The target is a bacterial protein of the DUF507 family. The site in question comprises two helical stretches and the loop between them, with a hydrophobic patch bordered by polar and charged side chains. The binder is a 118-residue nanobody.

Target sequence: MRLTEYEISKIVHKVFTTWKAEKLMTPIASEGEILLLLEDLLRKNMQAEDALNLEVQKMVDALVEQSPEEIDQHKMFQLVKKQLIKERKLVI

Starting nanobody: QVQLQESGGGLVQAGGSLRLSCAASAALSRFLIVGWYRQAPGKERAAAAAAVADGGTDAADSVKGRFTISRDNAKNTVYLQMNSLKPEDTAVYYCAAMDSSSASPLYWGQGTQVTVSS

Co-folded model of the target and the binder:
């Protein structure tokens, strides 16, 4: 599932304001700079997962060779994705 | 280049069992996915069973509950246990593997014939 730019902004602002109110962080840069950094990190993480999903889909497609499907492609997709996350030590 | 060698094919009566083996020239731990494919006369090759390195497996609906894929990393061998065989299972069975570092092409074995007589 992909978040819109609006949803990204709302999540980041909510997280940031909660952390500030709970005194869970001490800012070392401007509030605007921190918010942009957090938004960029979230966006890059979503982009990395999107890229992984495309790669996993290509692997699953190669496994089934586009013949009429007997293998559960959804199950295989999840198994392959989980294994690649583990092997590549990805944070997704 | 990785080489895969199948063995264990042959003629078996319907209802019988057969175990196929696939020896790999490289450590099995290096493969993201291993699998067994089959090509029946007049049909395209199709996946019968697959396993990921962490032990997750799946099998085609037509063989689910009858075929079990497994891997033995110590012996560098992939197995396909085939039970309750039917004449429709008659095919050439191929071992295949996908390398973790090179995700696109599958390595293929030469194939082994399984014939199930009624």
């Amino acid at each position: 599932m992909r978040l819109t730019e609006y949803e990204i902004s709302k999540i980041v602002h909510k997280v940031f304001t909660t952390w500030k109110a709970e005194k869970l962080m001490t800012p070392i840069a401007s509030e605007g700079e921190i918010l942009l950094l957090l938004e960029d990190l979230l966006r890059k993480n979503m982009q990395a997962e999107d890229a992984l999903n495309l790669e996993v889909q290509k692997m699953v497609d190669a496994l089934v060779e586009q013949s009429p499907e007997e293998i559960d492609q959804h199950k295989m997709f999840q198994l392959v994705k989980k294994q690649l996350i583990k092997e590549r030590k990805l944070v997704i | 280049q990785v080489q895969l060698q199948e063995s264990g094919g042959g003629l078996v009566q319907a209802g019988g069992s057969l175990r196929l083996s696939c020896a790999a020239s490289a450590a099995l731990s290096r493969f993201l996915i291993v699998g067994w494919y089959r090509q029946a006369p007049g049909k395209e090759r199709a996946a019968a069973a697959a396993a990921v390195a962490d032990g997750g497996t799946d099998a085609a609906d037509s063989v689910k509950g009858r075929f079990t894929i497994s891997r033995d990393n110590a012996k560098n061998t992939v197995y396909l246990q085939m039970n309750s065989l039917k004449p429709e299972d008659t095919a050439v069975y191929y071992c295949a593997a996908m390398d973790s570092s090179s995700a696109s092409p599958l390595y293929w074995g030469q194939g082994t014939q399984v014939t199930v007589s009624s």

Every structure here is predicted, and every verdict on binding is inferred from those predictions, with nothing measured. Numbering runs sequentially along each chain and follows no antibody scheme.

At the outset, the binder's Leu32, Ile33 and Val52 cover target Met59, Leu63, Leu79, Val80 and Leu84. CDR2 runs alongside target Lys75 and Gln83, while the framework meets the target loop around Glu70. This design is the first incumbent, the best so far, on which the next candidate is built.

## Candidate 1: Asp58

With phenylalanine in place of Asp58 in CDR2, the binder is predicted to roughly match the incumbent. The aspartate forms a salt bridge with target Lys75 and hydrogen-bonds to the Asp72 backbone; the ring instead lies against target Lys75, Met76 and Leu79. Nonpolar contact apparently compensates for the polar bonds, and the swap is not kept.

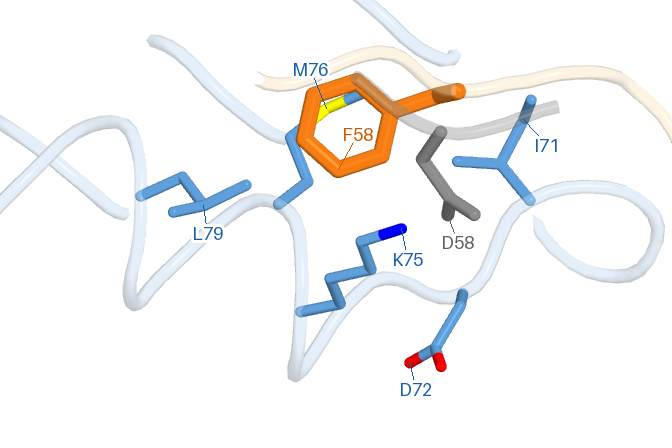
Phenylalanine (orange) in place of Asp58 (gray), with target Ile71, Asp72, Lys75, Met76 and Leu79 in blue. Only one of the repeated predictions is pictured each time, with dashes for its possible hydrogen bonds; a bond that most other predictions lack is treated as absent in the text.

## Candidate 2: Ser104

Introduced into CDR3, glutamate in place of Ser104 has essentially no effect on predicted binding. Neither side chain makes lasting contact with the target, so the added charge presumably has no partner. Serine stays.

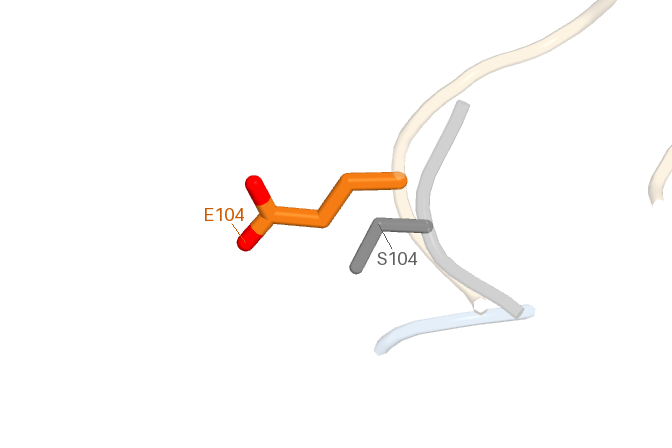
Glutamate in place of Ser104, with no target residue near enough to draw.

## Candidate 3: Leu32 and Ala50

The computed consequence of methionine in place of Leu32 (CDR1) and glycine in place of Ala50 (CDR2) is weakened binding. Methionine retains target Gln83 and Leu84 but trades Met59 for Val80, and glycine gives up a faint contact with target Met76. Hydrogen bonds to the target loop's backbone also disappear. Either swap could be responsible.

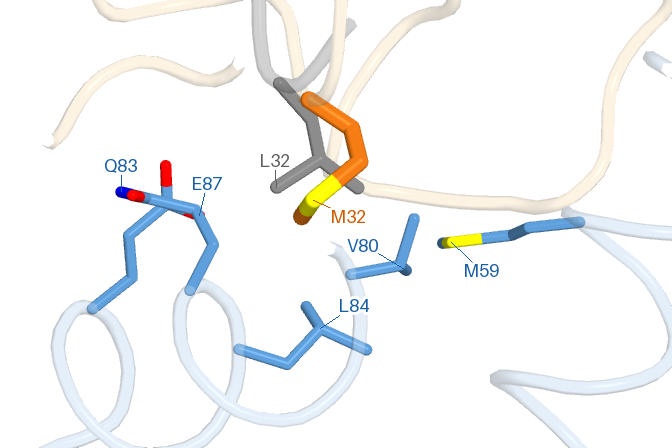
Methionine in place of Leu32, among target Met59, Val80, Gln83 and Leu84.

## Candidate 4: Gly56 and Asp58

Putting phenylalanine in place of Gly56 and histidine in place of Asp58 is expected to leave a weaker binder. The incumbent's CDR2 grazes target Leu79 and pairs with target Lys75 here, but the candidate cannot be placed reliably, so there are no new contacts to explain the loss.

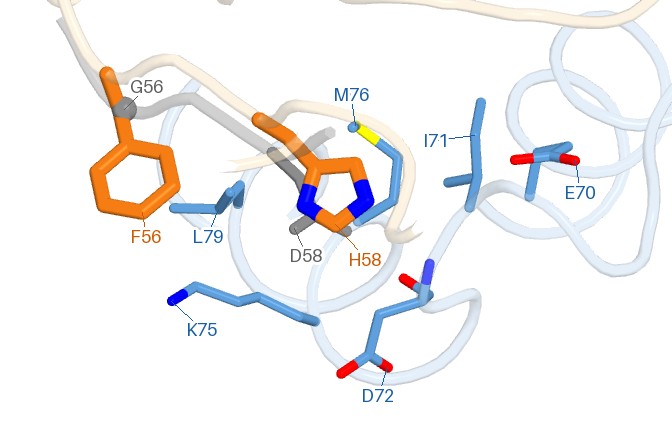
Phenylalanine in place of Gly56 and histidine in place of Asp58, near target Asp72, Lys75, Met76 and Leu79.

## Candidate 5: Ala53

Leucine in place of Ala53, in the incumbent's CDR2, leaves modelled binding about where it was. Both residues rest against target Gln83, and the extra carbons find no new partner. Leucine is not adopted.

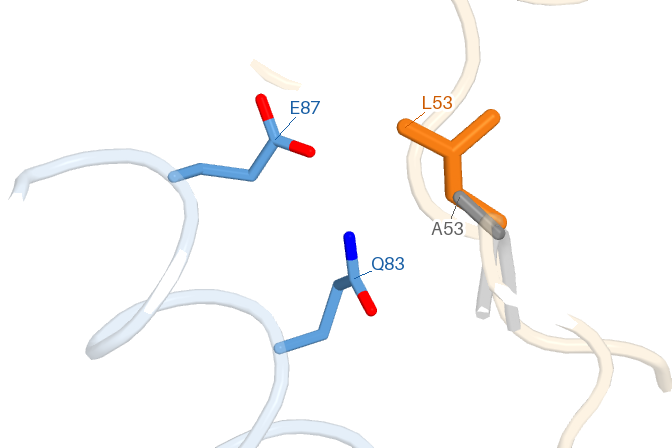
Leucine in place of Ala53, beside target Gln83 and Glu87.

## Candidate 6: Val52

With leucine in place of Val52 in CDR2, the binder is about level with the incumbent in predicted binding. Leucine keeps target Leu79 and Val80 and reaches Gln83, but binder Ala53 lets go of that same glutamine. Contact seems merely redistributed, and valine stays.

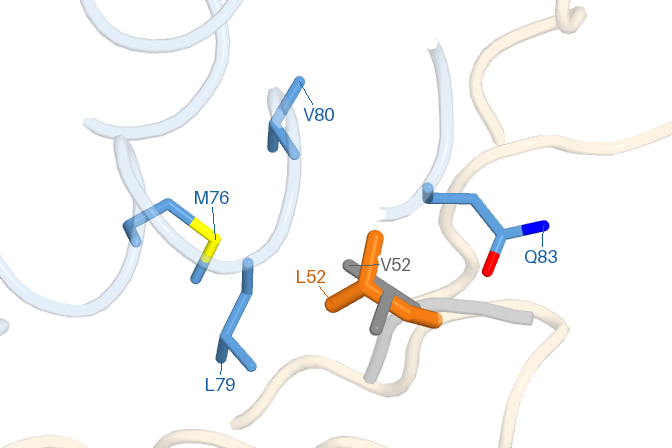
Leucine in place of Val52, with target Met76, Leu79, Val80 and Gln83.

## Candidate 7: Asp54

Introduced into CDR2, histidine in place of Asp54 impairs predicted binding. The aspartate sits against target Gln83 and hydrogen-bonds to it through its own backbone, whereas histidine only skims it. The short acidic residue probably fits this polar edge better than a ring does.

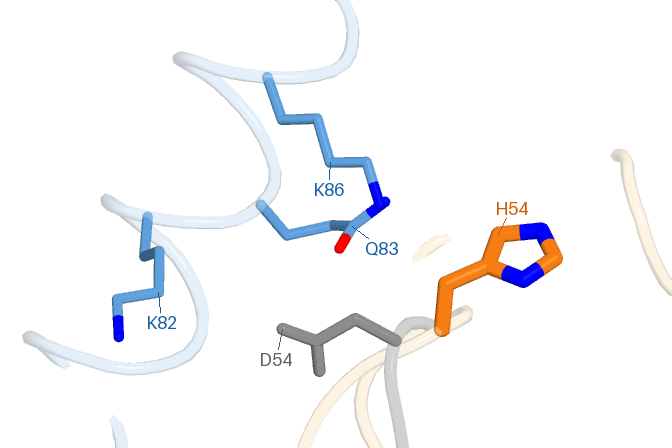
Histidine in place of Asp54, near target Lys82, Gln83 and Lys86.

## Candidate 8: Gly56 and Ala59

The predicted consequence of tyrosines in place of Gly56 and Ala59 is greatly weakened binding. In the incumbent's CDR2, the glycine brushes target Leu79 and the alanine brushes target Glu70 and Ile71. The candidate has no trustworthy bound arrangement, so crowding by the rings is only a guess.

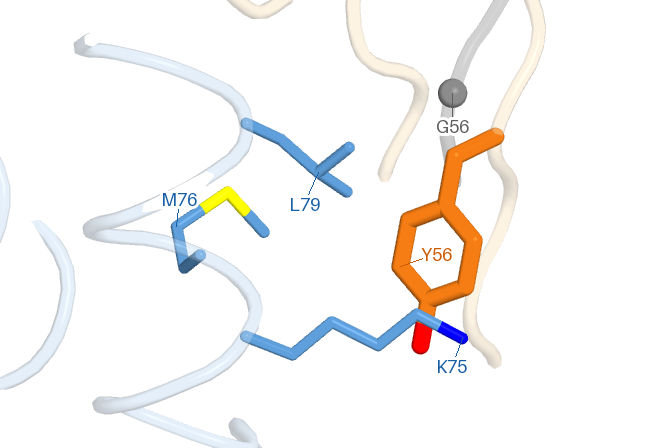
Tyrosine in place of Gly56, with target Lys75, Met76 and Leu79.

## Candidate 9: Ser100

Putting arginine in place of Ser100 in CDR3 is expected to make a stronger binder. Serine hardly reaches target Glu87 and Arg88, while the long, positive arginine forms a salt bridge with Glu87. That pairing seems to outweigh losses elsewhere, including backbone hydrogen bonds from binder Asp54 and Asp61. This candidate becomes the incumbent.

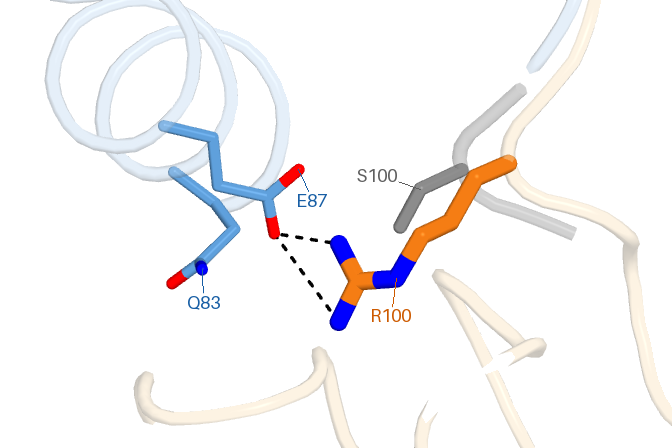
Arginine in place of Ser100, with target Gln83 and Glu87.

## Candidate 10: Asp54 and Asp58

Glutamate in place of Asp54 and proline in place of Asp58 shift computed binding unfavorably. Position 54 remains in marginal contact with target Gln83 and Lys86. Proline exchanges the aspartate's polar bonds for contact with target Ile71, Met76 and Leu79, and binder Thr57 loses its backbone hydrogen bond to target Lys75. Proline may distort CDR2, though its effect is not isolated.

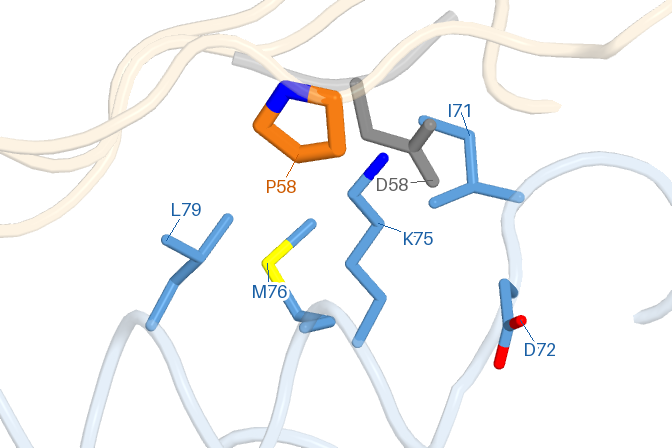
Proline in place of Asp58, among target Ile71, Asp72, Lys75, Met76 and Leu79.

## Candidate 11: Leu32 and Gly56

With isoleucine in place of Leu32 and serine in place of Gly56, the binder is predicted to underperform the incumbent. Isoleucine meets target Met59, Gln83 and Leu84 just as leucine does, and serine lies more fully against target Leu79. The contacts do not explain the decline.

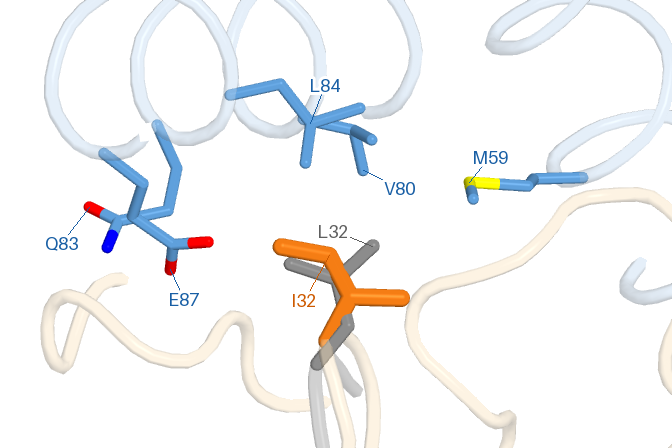
Isoleucine in place of Leu32, among target Met59, Val80, Gln83 and Leu84.

## Candidate 12: Val52 and Asp58

Introduced together, tyrosine in place of Val52 and glutamine in place of Asp58 impair modelled binding. Tyrosine keeps target Leu79 and Val80 but trades Gln83 for Met76. Glutamine preserves the hydrogen bond to target Asp72 and loses the Lys75 salt bridge. Phenylalanine shed that bridge without net cost, so tyrosine's bulk is a plausible, unproven cause.

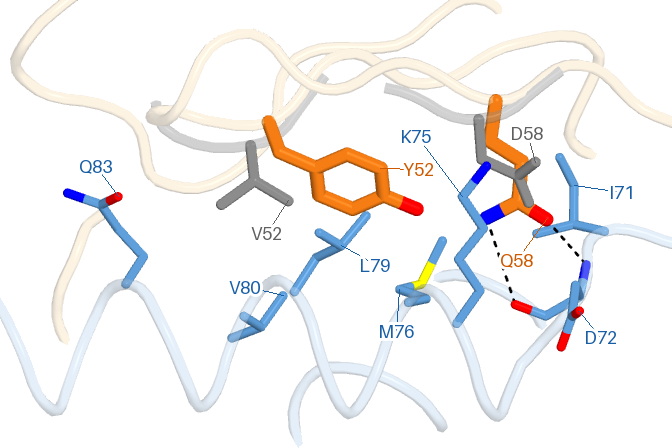
Tyrosine in place of Val52 and glutamine in place of Asp58, with target Asp72, Lys75, Met76, Leu79, Val80 and Gln83.

## Candidate 13: Gly55 and Ala103

The computed consequence of serine in place of Gly55 (CDR2) and proline in place of Ala103 (CDR3) is strengthened binding. Serine hydrogen-bonds to target Gln83, which glycine only grazes. Proline settles against target Met59, where alanine has no consistent contact. A hydroxyl suits an amide and a nonpolar ring suits methionine, so either may contribute. Both pass into the new incumbent.

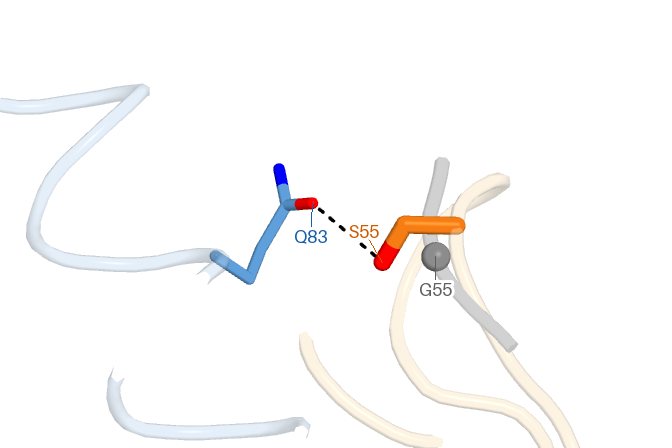
Serine in place of Gly55, beside target Gln83.

## Candidate 14: Thr57 and Leu106

Putting isoleucine in place of Thr57 (CDR2) and valine in place of Leu106 (CDR3) is expected to leave a far weaker binder. In the incumbent, the threonine's backbone hydrogen-bonds to target Lys75 and the leucine lightly touches target Ala62. No dependable complex emerges for the candidate, leaving the cause open.

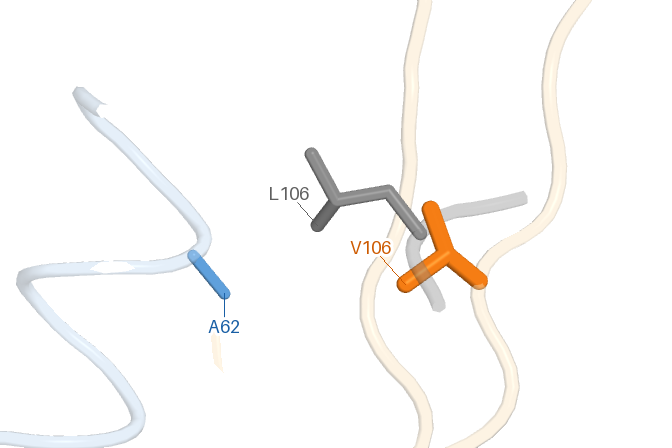
Valine in place of Leu106 near target Ala62, with the candidate laid onto the incumbent's pose.

## Candidate 15: Ile33 and Ala53

Valine in place of Ile33 (CDR1) and glycine in place of Ala53 shift predicted binding favorably. Valine keeps target Leu63 but loses Val80, and glycine largely releases target Gln83. Next door, however, binder Asp54 regains its backbone hydrogen bond to target Gln83 and forms a salt bridge with Lys86, while binder Asp58 gives up its polar bonds. The smaller residues may let CDR2 reseat itself. Both swaps are carried forward.

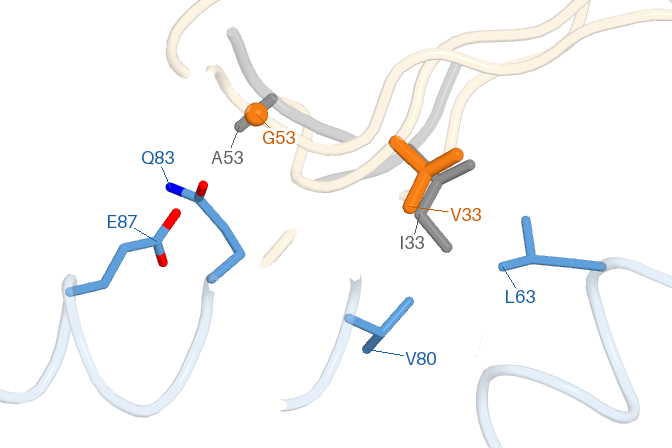
Valine in place of Ile33 and glycine in place of Ala53, with target Leu63, Val80, Gln83 and Glu87.

## Candidate 16: Thr57 and Arg100

With tyrosines in place of Thr57 and Arg100, the binder approximately matches the incumbent in computed binding. The backbone hydrogen bond to target Lys75 and the salt bridge to target Glu87 disappear. Binder Tyr100 perhaps compensates by spreading over target Gln83, Leu84 and Glu87 and hydrogen-bonding to Gln83. The incumbent stays.

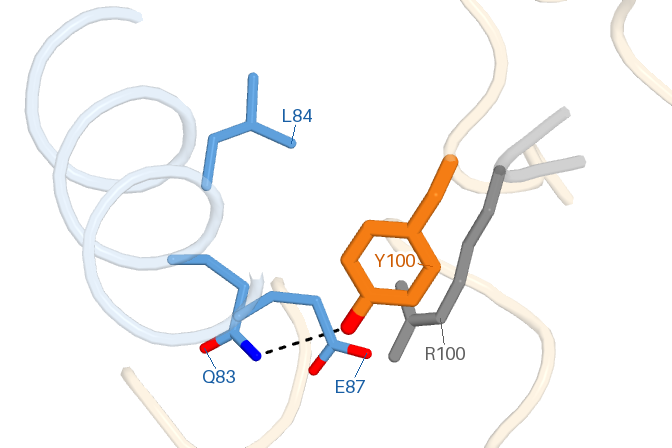
Tyrosine in place of Arg100, with target Gln83, Leu84 and Glu87.

## Candidate 17: Leu32 and Val52

Introduced together, phenylalanine in place of Leu32 and proline in place of Val52 severely impair predicted binding. Phenylalanine adds target Val80 and Glu87 to leucine's contacts, and proline trades target Gln83 for Met76. Binder Thr57 loses its bond to target Lys75, which now lies near the like-charged binder Lys64. Reshaping the hydrophobic center may push the periphery out of register.

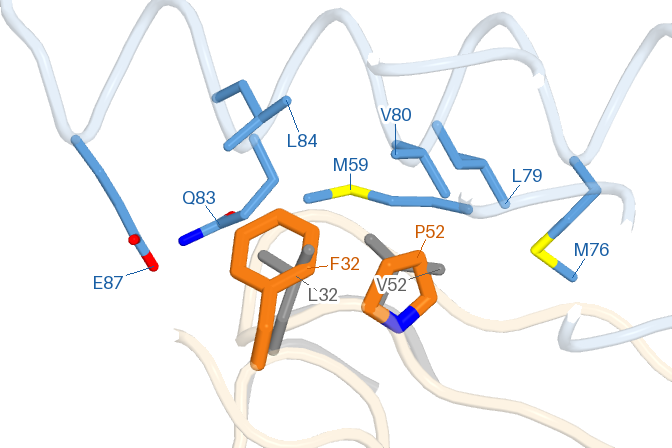
Phenylalanine in place of Leu32 and proline in place of Val52, among target Met59, Met76, Leu79, Val80, Gln83 and Leu84.

## Candidate 18: Asp54 and Leu106

The modelled consequence of serine in place of Asp54 and proline in place of Leu106 is weakened binding. Serine reduces the salt bridge with target Lys86 to a hydrogen bond. Proline loses the contact leucine now makes with target Leu63 and merely brushes Ala62. Either loss could account for the result.

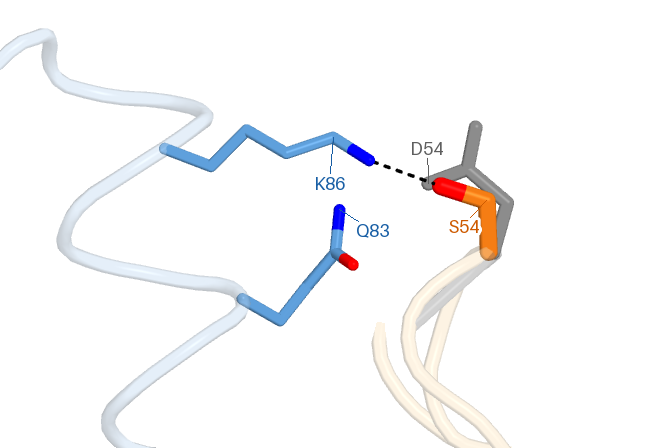
Serine in place of Asp54, beside target Gln83 and Lys86.

## Candidate 19: Leu32 and Arg100

Putting tyrosine in place of Leu32 and isoleucine in place of Arg100 is expected to leave a much weaker binder. Tyrosine holds target Met59 and Leu84 but loses Gln83. Isoleucine forfeits the salt bridge to target Glu87 and scarcely reaches Arg88. Unlike tyrosine at position 100, it seems to offer nothing in exchange, though the two swaps cannot be separated.

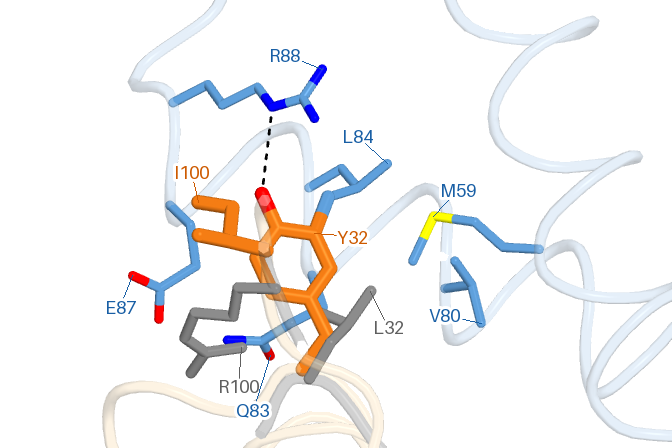
Tyrosine in place of Leu32 and isoleucine in place of Arg100, with target Met59, Gln83, Leu84, Glu87 and Arg88.

## The resulting design

The best design is candidate 15, which differs from the start in carrying Val33, Gly53, Ser55, Arg100 and Pro103. It is predicted to bind far better than the starting nanobody, although its interface is modelled with only moderate confidence.

Final sequence: QVQLQESGGGLVQAGGSLRLSCAASAALSRFLVVGWYRQAPGKERAAAAAAVGDSGTDAADSVKGRFTISRDNAKNTVYLQMNSLKPEDTAVYYCAAMDRSSPSPLYWGQGTQVTVSS

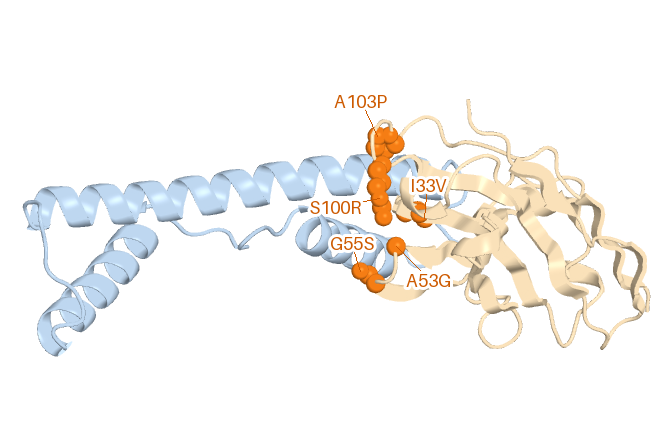
The final complex, with the target pale blue, the binder pale orange and the side chains that differ from the start as orange spheres.

## What this target wants

The predictions favor modest aliphatic side chains over the hydrophobic patch: binder Leu32 on target Met59 and Leu84, binder Val52 on target Leu79 and Val80, and binder Val33, Met98, Pro103 and Leu106 around target Met59 and Leu63. Leucine is also tolerated at position 52.

At the rim they favor complementary polar groups. Binder Arg100 opposite target Glu87 is the only gain traced to a single swap, though tyrosine may serve there too. Binder Asp54 pairs with target Lys86, and binder Ser55 with target Gln83, just along from the small Gly53. The framework holds the target loop through binder Arg45, Ala46, Ala47, Ala60 and Ser62. The salt bridge from binder position 58 appears dispensable.

The predictions disfavor replacing binder Leu32, Asp54, Gly56 or Leu106, and putting tyrosine or proline at position 52. Apart from histidine at position 54, those cautions rest on paired swaps, so the blame on any one residue remains tentative.